User: The target is the flagellar biosynthesis repressor FlbT from Hyphomicrobiales: MNISLRRGERIFINGAVLRVDRKVCLELLNDVTFLLESHVMQAESATTPLKRLYFVIQTMLMSPNDCETALQLCREMFVSLGGSAHDRRIMDGLRTAVQNIEDKKMFEALKTVRGLFPIEAELIAVNAEGAREVA

The starting design is a 69-residue minibinder: MKKPSKEFRKAIISLLLFLLTGSTNMLKAFDKYVDEIKDEEQKKFAEELAKRSENGEDVISELNHILYN

A model of the two together, with the target as the first chain:
């Protein structure tokens, strides 16, 4: 797998944090868990249920040596979100993300959850429209 | 502050996850990890952050900066 990094960009790989001082292309010669800086969610942005789920999964990826309590939290959040989800696309995405976590594919789980953000935003906007009509 | 210890980092992660999710288990984990911190300066710093948060101060950006910068 080939990864391109811009000058000053960081990569989080297998518990290490690397920063490059130039544009580089890295070739990963075996499977490793990694997260690009462009995929890192800042805590201030975790303002919706699915973004909070993303942040918890991200924490497990970035801190793999001590992820047991975060994993327990993650499982609890999947149960809560699954119990309240009414959109099929959300339910299907959560099921896929659960499988990815069980398979220890944290990056794939993040990708799946990130793909749900537009759907979540749509559902939030629809609920806000309904609330304004009650006036 | 000196190099963050493993226990200090775990405490800060637990507090941040508590603030983001409301999980009481993360708050319990925070209390446990704070007790395990050996460095008194780091221990007091973690305790002070928790107290600032209890008093209504928004510490989320500071916690994120400590962990990822």
């Amino acid at each position: 797998m080939n990864i391109s990094l811009r000058r000053g960009e960081r990569i989080f790989i297998n518990g290490a944090v690397l920063r490059v001082d130039r544009k580089v292309c890295l070739e990963l010669l075996n499977d490793v868990t990694f997260l690009l800086e462009s995929h890192v969610m800042q805590a201030e942005s975790a303002t919706t249920p699915l973004k909070r789920l993303y942040f918890v999964i991200q924490t497990m990826l970035m801190s793999p040596n001590d992820c047991e309590t975060a994993l327990q939290l993650c499982r609890e959040m999947f149960v809560s979100l699954g119990g309240s989800a009414h959109d099929r696309r959300i339910m299907d995405g959560l099921r896929t993300a659960v499988q990815n976590i069980e398979d220890k594919k944290m990056f794939e789980a993040l990708k799946t959850v990130r793909g749900l953000f537009p759907i979540e935003a749509e559902l939030i906007a629809v609920n806000a429209e309904g609330a304004r009509e009650v006036a | 502050m000196k190099k963050p210890s493993k226990e200090f980092r775990k405490a800060i992660i637990s507090l941040l996850l508590f603030l983001l999710t409301g999980s009481t288990n993360m708050l319990k984990a925070f209390d446990k990890y704070v007790d395990e911190i050996k460095d008194e300066e780091q221990k007091k710093f973690a305790e002070e952050l928790a107290k600032r948060s209890e008093n209504g101060e928004d510490v989320i950006s500071e916690l994120n900066h400590i962990l990822y910068n």

How does it sit?

Reply: All structures and binding effects here are computed, not measured. The binder's first helix lays Leu16, Leu17, Leu20 and Thr21 across target Ala43, Phe55, Leu73 and Met77, while its Lys10 meets target Asp66. From the second helix, Met26 touches target Thr69 and Leu73. From the fourth, Ser61 and Asn64 hydrogen-bond to target Glu44 and Gln42, and Tyr68 rests on target Met62. This design is our reference until a step improves on it.

User: Would alanine in place of Lys10, lysine in place of Leu20 and asparagine in place of Tyr68 help or hurt predicted binding?

Reply: Hurt, badly. No reliable bound structure emerges. Contacts with target Asp66, Phe55 and Met62 are all at stake, so no single substitution can be blamed.

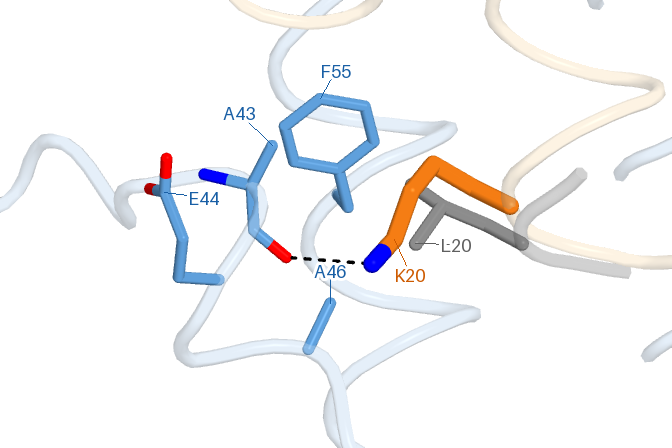
Lysine in place of Leu20 near target Ala43 and Phe55, with the old side chain gray, the new orange and target residues blue. In every panel, a dashed line is a polar contact in that particular model; the description keeps to bonds found in a majority of the models.

User: How would alanine in place of both Met26 and Ser61, with phenylalanine in place of Tyr68, change the modelled interaction?

Reply: It likely wouldn't. The alanines give up target Leu73 and Glu44, but phenylalanine still covers target Met62. New contacts from binder Ile13 and Ser14 may compensate.

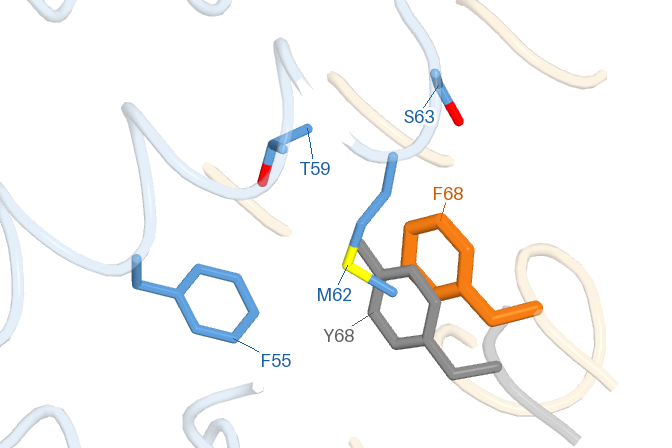
Phenylalanine in place of Tyr68, near target Phe55 and Met62.

User: Is lysine in place of Tyr33 predicted to improve on the reference?

Reply: Yes, and it becomes the new reference. The second-helix tyrosine only grazes target Thr69, and lysine finds no lasting partner. The benefit may be indirect: binder Leu17 gains target Val56, and binder Tyr68 gains target Phe55.

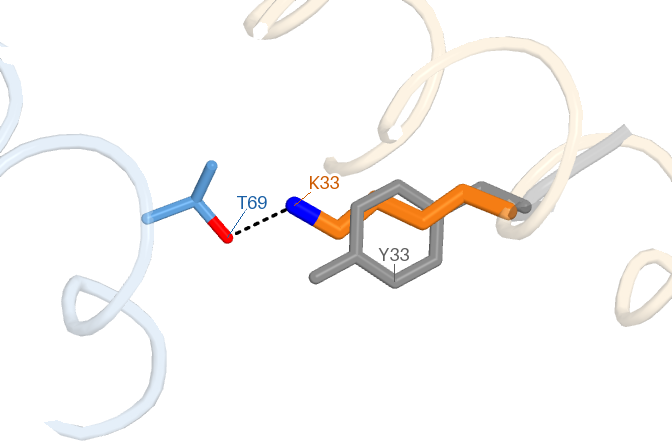
Lysine in place of Tyr33, near target Thr69.

User: Would leucine in place of Met26, serine in place of Ala29 and glutamate in place of Lys44 help or hurt?

Reply: Hurt considerably, the predictions say. Leucine keeps methionine's partners, serine hydrogen-bonds to target Thr69, and binder position 44 stays off the interface. Binder Leu17 and Leu20 lose target Val56 and Ala46, but the cause is unclear.

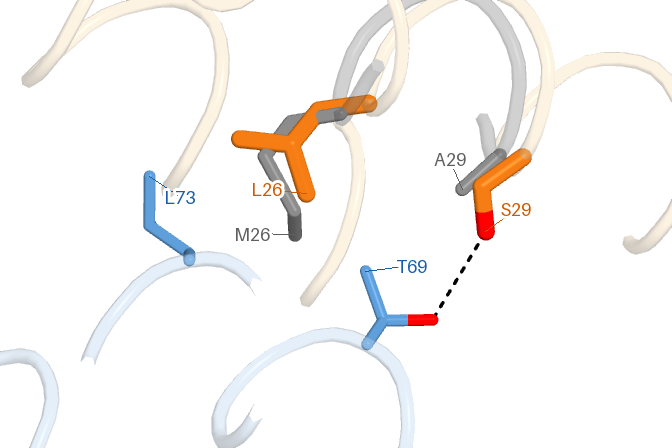
Leucine in place of Met26 and serine in place of Ala29, near target Thr69 and Leu73.

User: How would serine in place of Ala29 alone change things?

Reply: Predicted binding hardly moves. Serine, nearly as small as alanine, sits a little more snugly against target Thr69. By itself, it doesn't account for the previous loss.

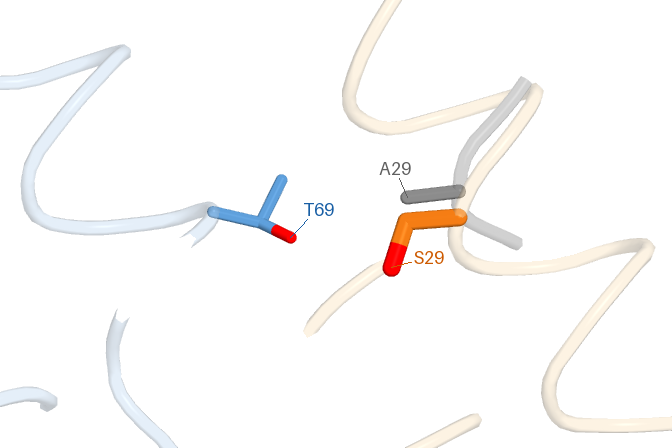
Serine in place of Ala29, beside target Thr69.

User: Is lysine in place of Asp31 a predicted improvement?

Reply: No, roughly equal. Neither side chain engages the target from this second-helix position, which probably explains why reversing the charge matters so little.

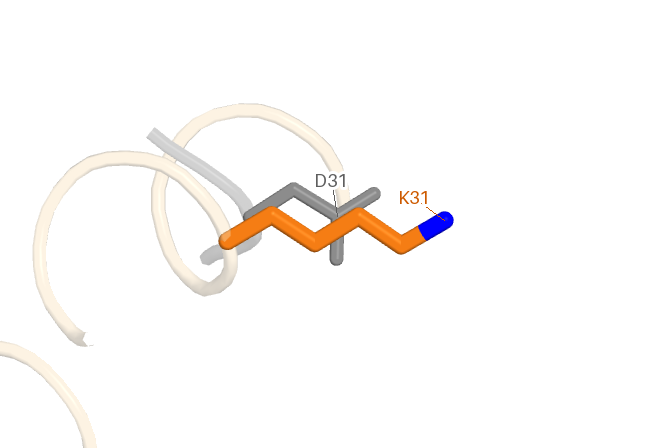
Lysine in place of Asp31, with no target residue close enough to draw.

User: Would arginine in place of Lys6, tyrosine in place of Leu16 and aspartate in place of Leu20 help or hurt?

Reply: Hurt severely, with no dependable complex predicted. Lys6 has no stable partner, but both leucines lie on target Phe55. Burying a carboxylate there would be costly, and tyrosine may crowd the patch.

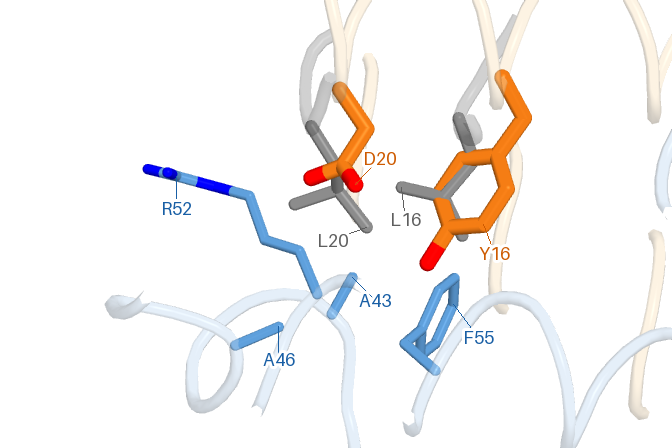
Aspartate in place of Leu20 and tyrosine in place of Leu16, near target Arg52 and Phe55.

User: How would tyrosine in place of Lys6, glutamine in place of Leu17 and histidine in place of Asn25 change the interaction?

Reply: They are expected to weaken it greatly. Tyrosine and histidine only skim the target. Glutamine trades leucine's packing on target Phe55, Val56 and Leu73 for a hydrogen bond to target Thr59, plausibly a poor exchange in such oily surroundings.

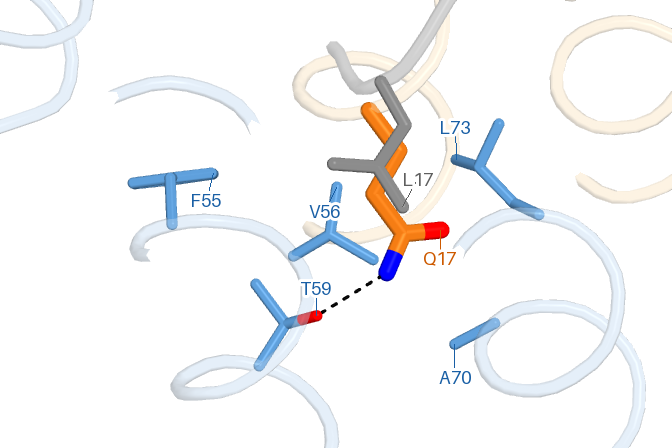
Glutamine in place of Leu17, among target Phe55, Val56, Thr59 and Leu73.

User: Do serine in place of Lys10, leucine in place of Met26 and aspartate in place of Lys33 beat the reference?

Reply: No, they are a long way behind in the predictions. Serine loses lysine's salt bridge to target Asp66, leucine keeps the same contacts, and aspartate finds none. Removing two positive charges near an acidic target loop may contribute.

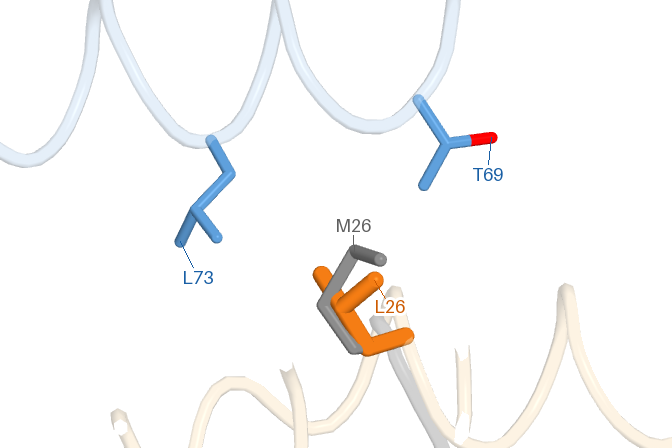
Leucine in place of Met26, against target Thr69 and Leu73.

User: Would histidine in place of Ile13, leucine in place of Ser23 and isoleucine in place of Lys33 help or hurt?

Reply: Hurt heavily, and the modelled placement becomes uncertain. In the reference, Ile13 leans on target Thr59, loop residue Ser23 brushes target Leu73, and Lys33 is free. These contacts don't single out a cause.

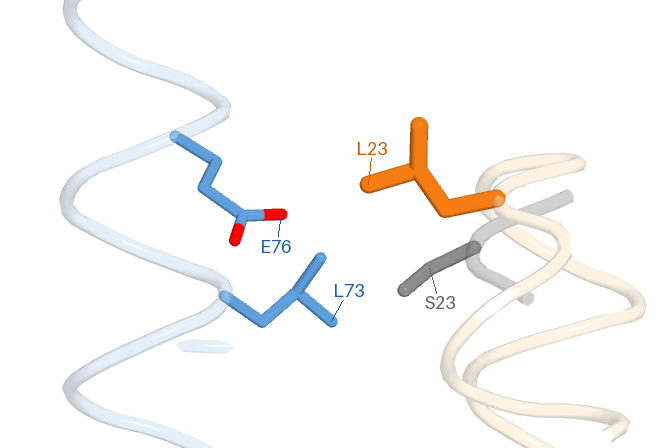
Leucine in place of Ser23, near target Leu73 and Glu76.

User: How would phenylalanine in place of Lys10, valine in place of Thr21 and glycine in place of Asn64 change predicted binding?

Reply: They would weaken it sharply. Valine preserves contact with target Leu73 and Met77. However, phenylalanine cannot form a salt bridge with target Asp66, and glycine loses the hydrogen bonds to target Gln42 and Ala43 and may loosen its helix.

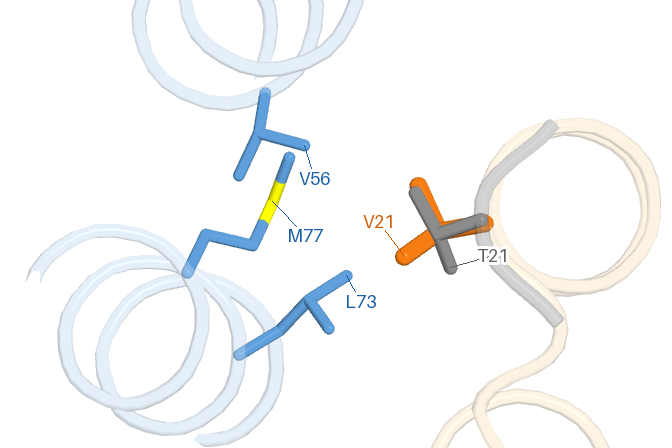
Valine in place of Thr21, near target Leu73 and Met77.

User: Are arginine in place of Lys10, phenylalanine in place of Met26 and glutamine in place of Asn69 a predicted improvement?

Reply: No, a major setback, with no trustworthy binding mode. Arginine keeps the charge facing target Asp66, and the terminal Asn69 has little contact to lose. A rigid ring might fit poorly against target Thr69 and Leu73, though that is conjecture.

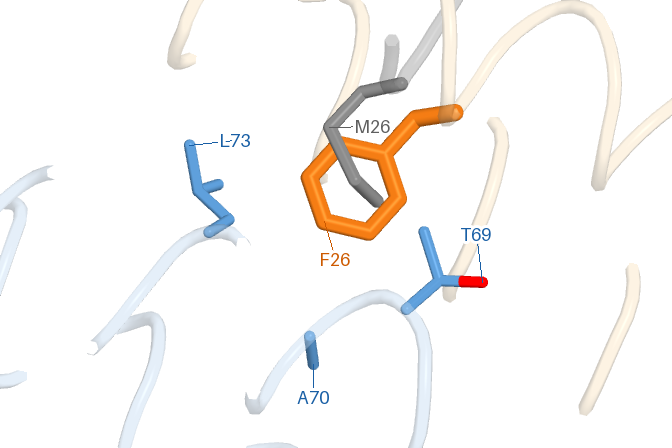
Phenylalanine in place of Met26, near target Thr69, Ala70 and Leu73.

User: Would arginine in place of Leu20 help or hurt?

Reply: Hurt, according to the prediction. Arginine still covers target Ala46 and Phe55 and adds a hydrogen bond to the backbone of target Ala43. But binder Leu16, Ser61 and Asn64 lose contacts nearby. This site appears to prefer a nonpolar side chain, consistent with the lysine and aspartate variants.

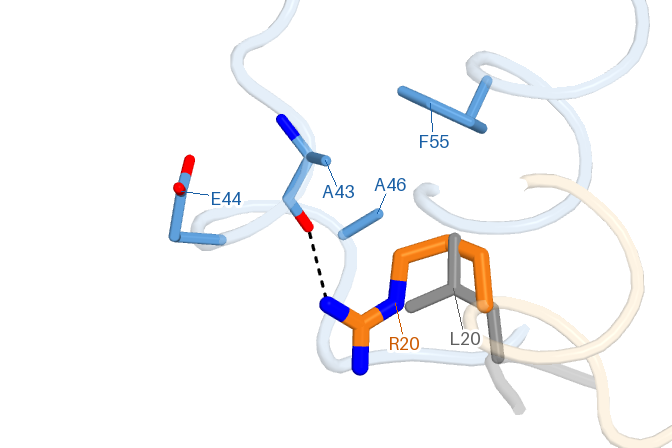
Arginine in place of Leu20, near target Ala43, Ala46 and Phe55.

User: How would arginine in place of Lys10, methionine in place of Leu16 and leucine in place of Asn25 change the interaction?

Reply: They are predicted to strengthen it, and all three enter the reference. Arginine keeps the salt bridge to target Asp66, which binder Arg9 joins, and hydrogen-bonds to the backbone of target Asn65. Methionine retains target Phe55. Leucine settles on target Gln72 and Leu73, where asparagine only grazed target Glu76. Binder Asn64 loses its hydrogen bond to target Gln42, but the combination comes out ahead, with individual shares unknown.

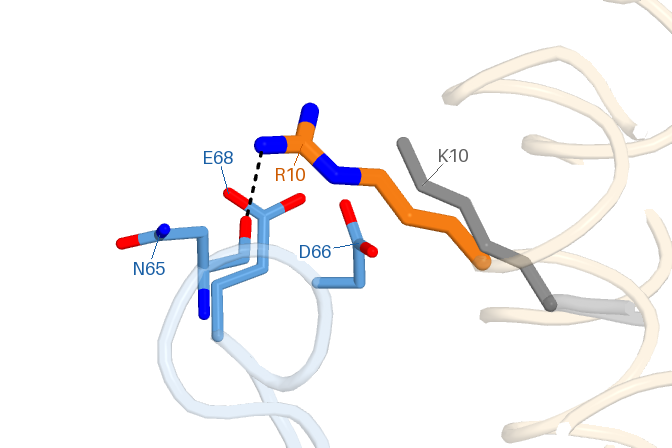
Arginine in place of Lys10, beside target Asn65 and Asp66.

User: Do glutamate in place of Ala29, alanine in place of Ser61 and phenylalanine in place of Tyr68 improve on that?

Reply: No, they are predicted to be about level. Glutamate hydrogen-bonds to target Thr69 but approaches the like-charged target Asp66, which loses its bridge to binder Arg9. Hydrogen bonds to target Glu44 and Ser63 also go. Phenylalanine's added packing on target Val40 and Phe55 may offset this.

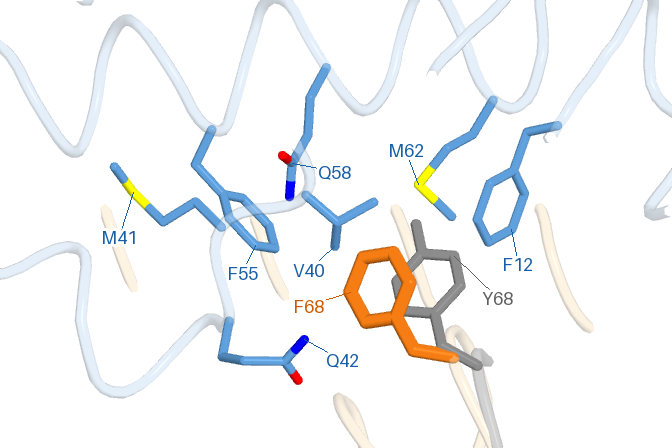
Phenylalanine in place of Tyr68 near target Phe12, Val40, Phe55 and Met62, with the old binder overlaid on the new pose.

User: Would alanine in place of Ser61 alone help or hurt predicted binding?

Reply: Neither, really. The hydrogen bond to target Glu44 disappears, as does one from binder Asn69 to target Arg10. Such peripheral bonds may be worth little because water competes for them.

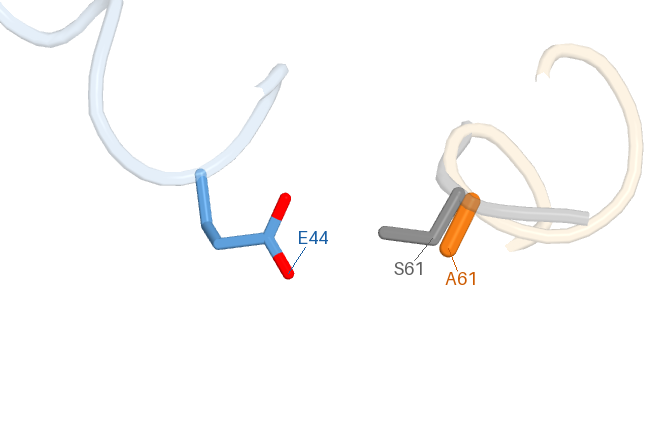
Alanine in place of Ser61, near target Glu44.

User: How would aspartate in place of both Met16 and Ser23, with phenylalanine in place of Ala29, change the interaction?

Reply: A steep weakening is predicted, with no convincing bound arrangement. The reference positions suggest charges landing beside nonpolar target Phe55 and Leu73, and a bulky ring against target Thr69. Any of these could contribute.

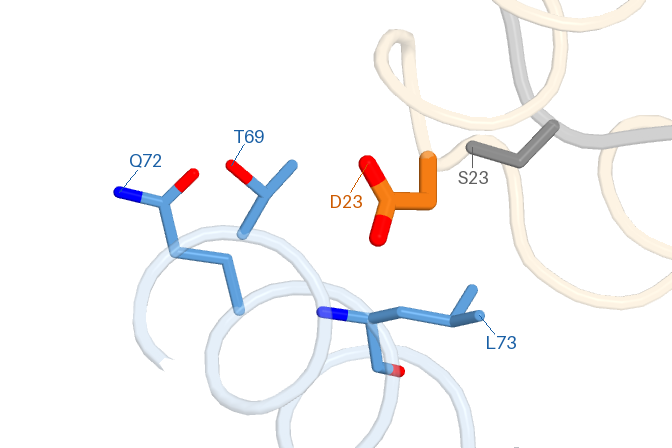
Aspartate in place of Ser23, near target Gln72 and Leu73.

User: Are methionine in place of Ser14, glutamate in place of Ala29 and phenylalanine in place of Tyr68 a predicted improvement?

Reply: No, a step backward. Methionine loses serine's faint contact with target Thr69, while glutamate stays against it. Phenylalanine again packs more widely, and binder Arg9 again loses target Asp66. Those two substitutions were tolerated earlier alongside alanine at binder position 61, so suspicion falls on methionine, though it isn't tested alone.

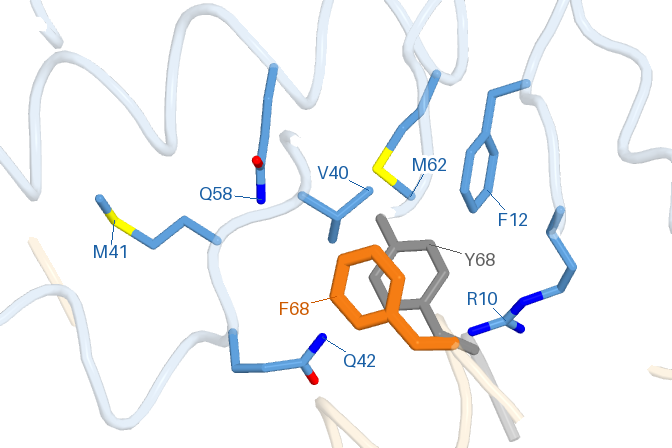
Phenylalanine in place of Tyr68 near target Phe12, Val40 and Met62, with the old binder overlaid on the new pose.

User: Which design is best overall?

Reply: The one carrying Arg10, Met16, Leu25 and Lys33: MKKPSKEFRRAIISLMLFLLTGSTLMLKAFDKKVDEIKDEEQKKFAEELAKRSENGEDVISELNHILYN

It is predicted to bind far better than the start, with a confidently modelled interface in which binder Lys33 now forms a salt bridge with target Glu68.

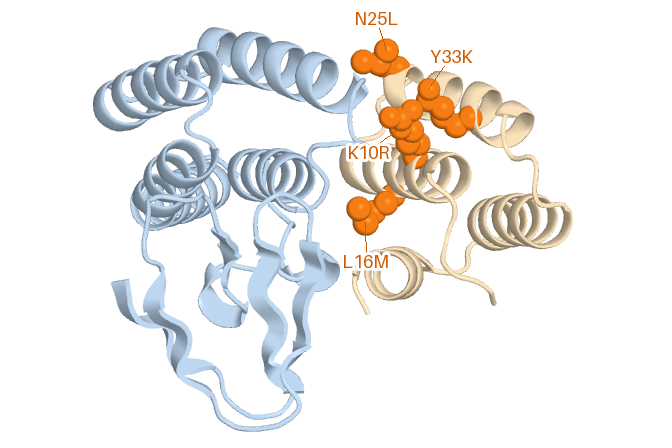
The final complex, with the target pale blue, the binder pale orange and side chains that differ from the start as orange spheres.

User: What does this target want from a binder?

Reply: The predictions favor a nonpolar core, with binder Met16, Leu17 and Leu20 around target Phe55, and binder Leu25 and Met26 on target Leu73. They also favor positive charge facing the acidic loop: binder Arg9 and Arg10 at target Asp66, and binder Lys33 near target Glu68. Tyrosine or phenylalanine at binder position 68 suits target Phe12 and Met62, while binder positions 31 and 61 tolerate the changes tried.

They disfavor charge at binder position 20 most directly. On weaker evidence from combined substitutions, they also disfavor aspartate at binder position 16, glutamine at 17, leucine or phenylalanine at 26, and losing the positive charge at 10.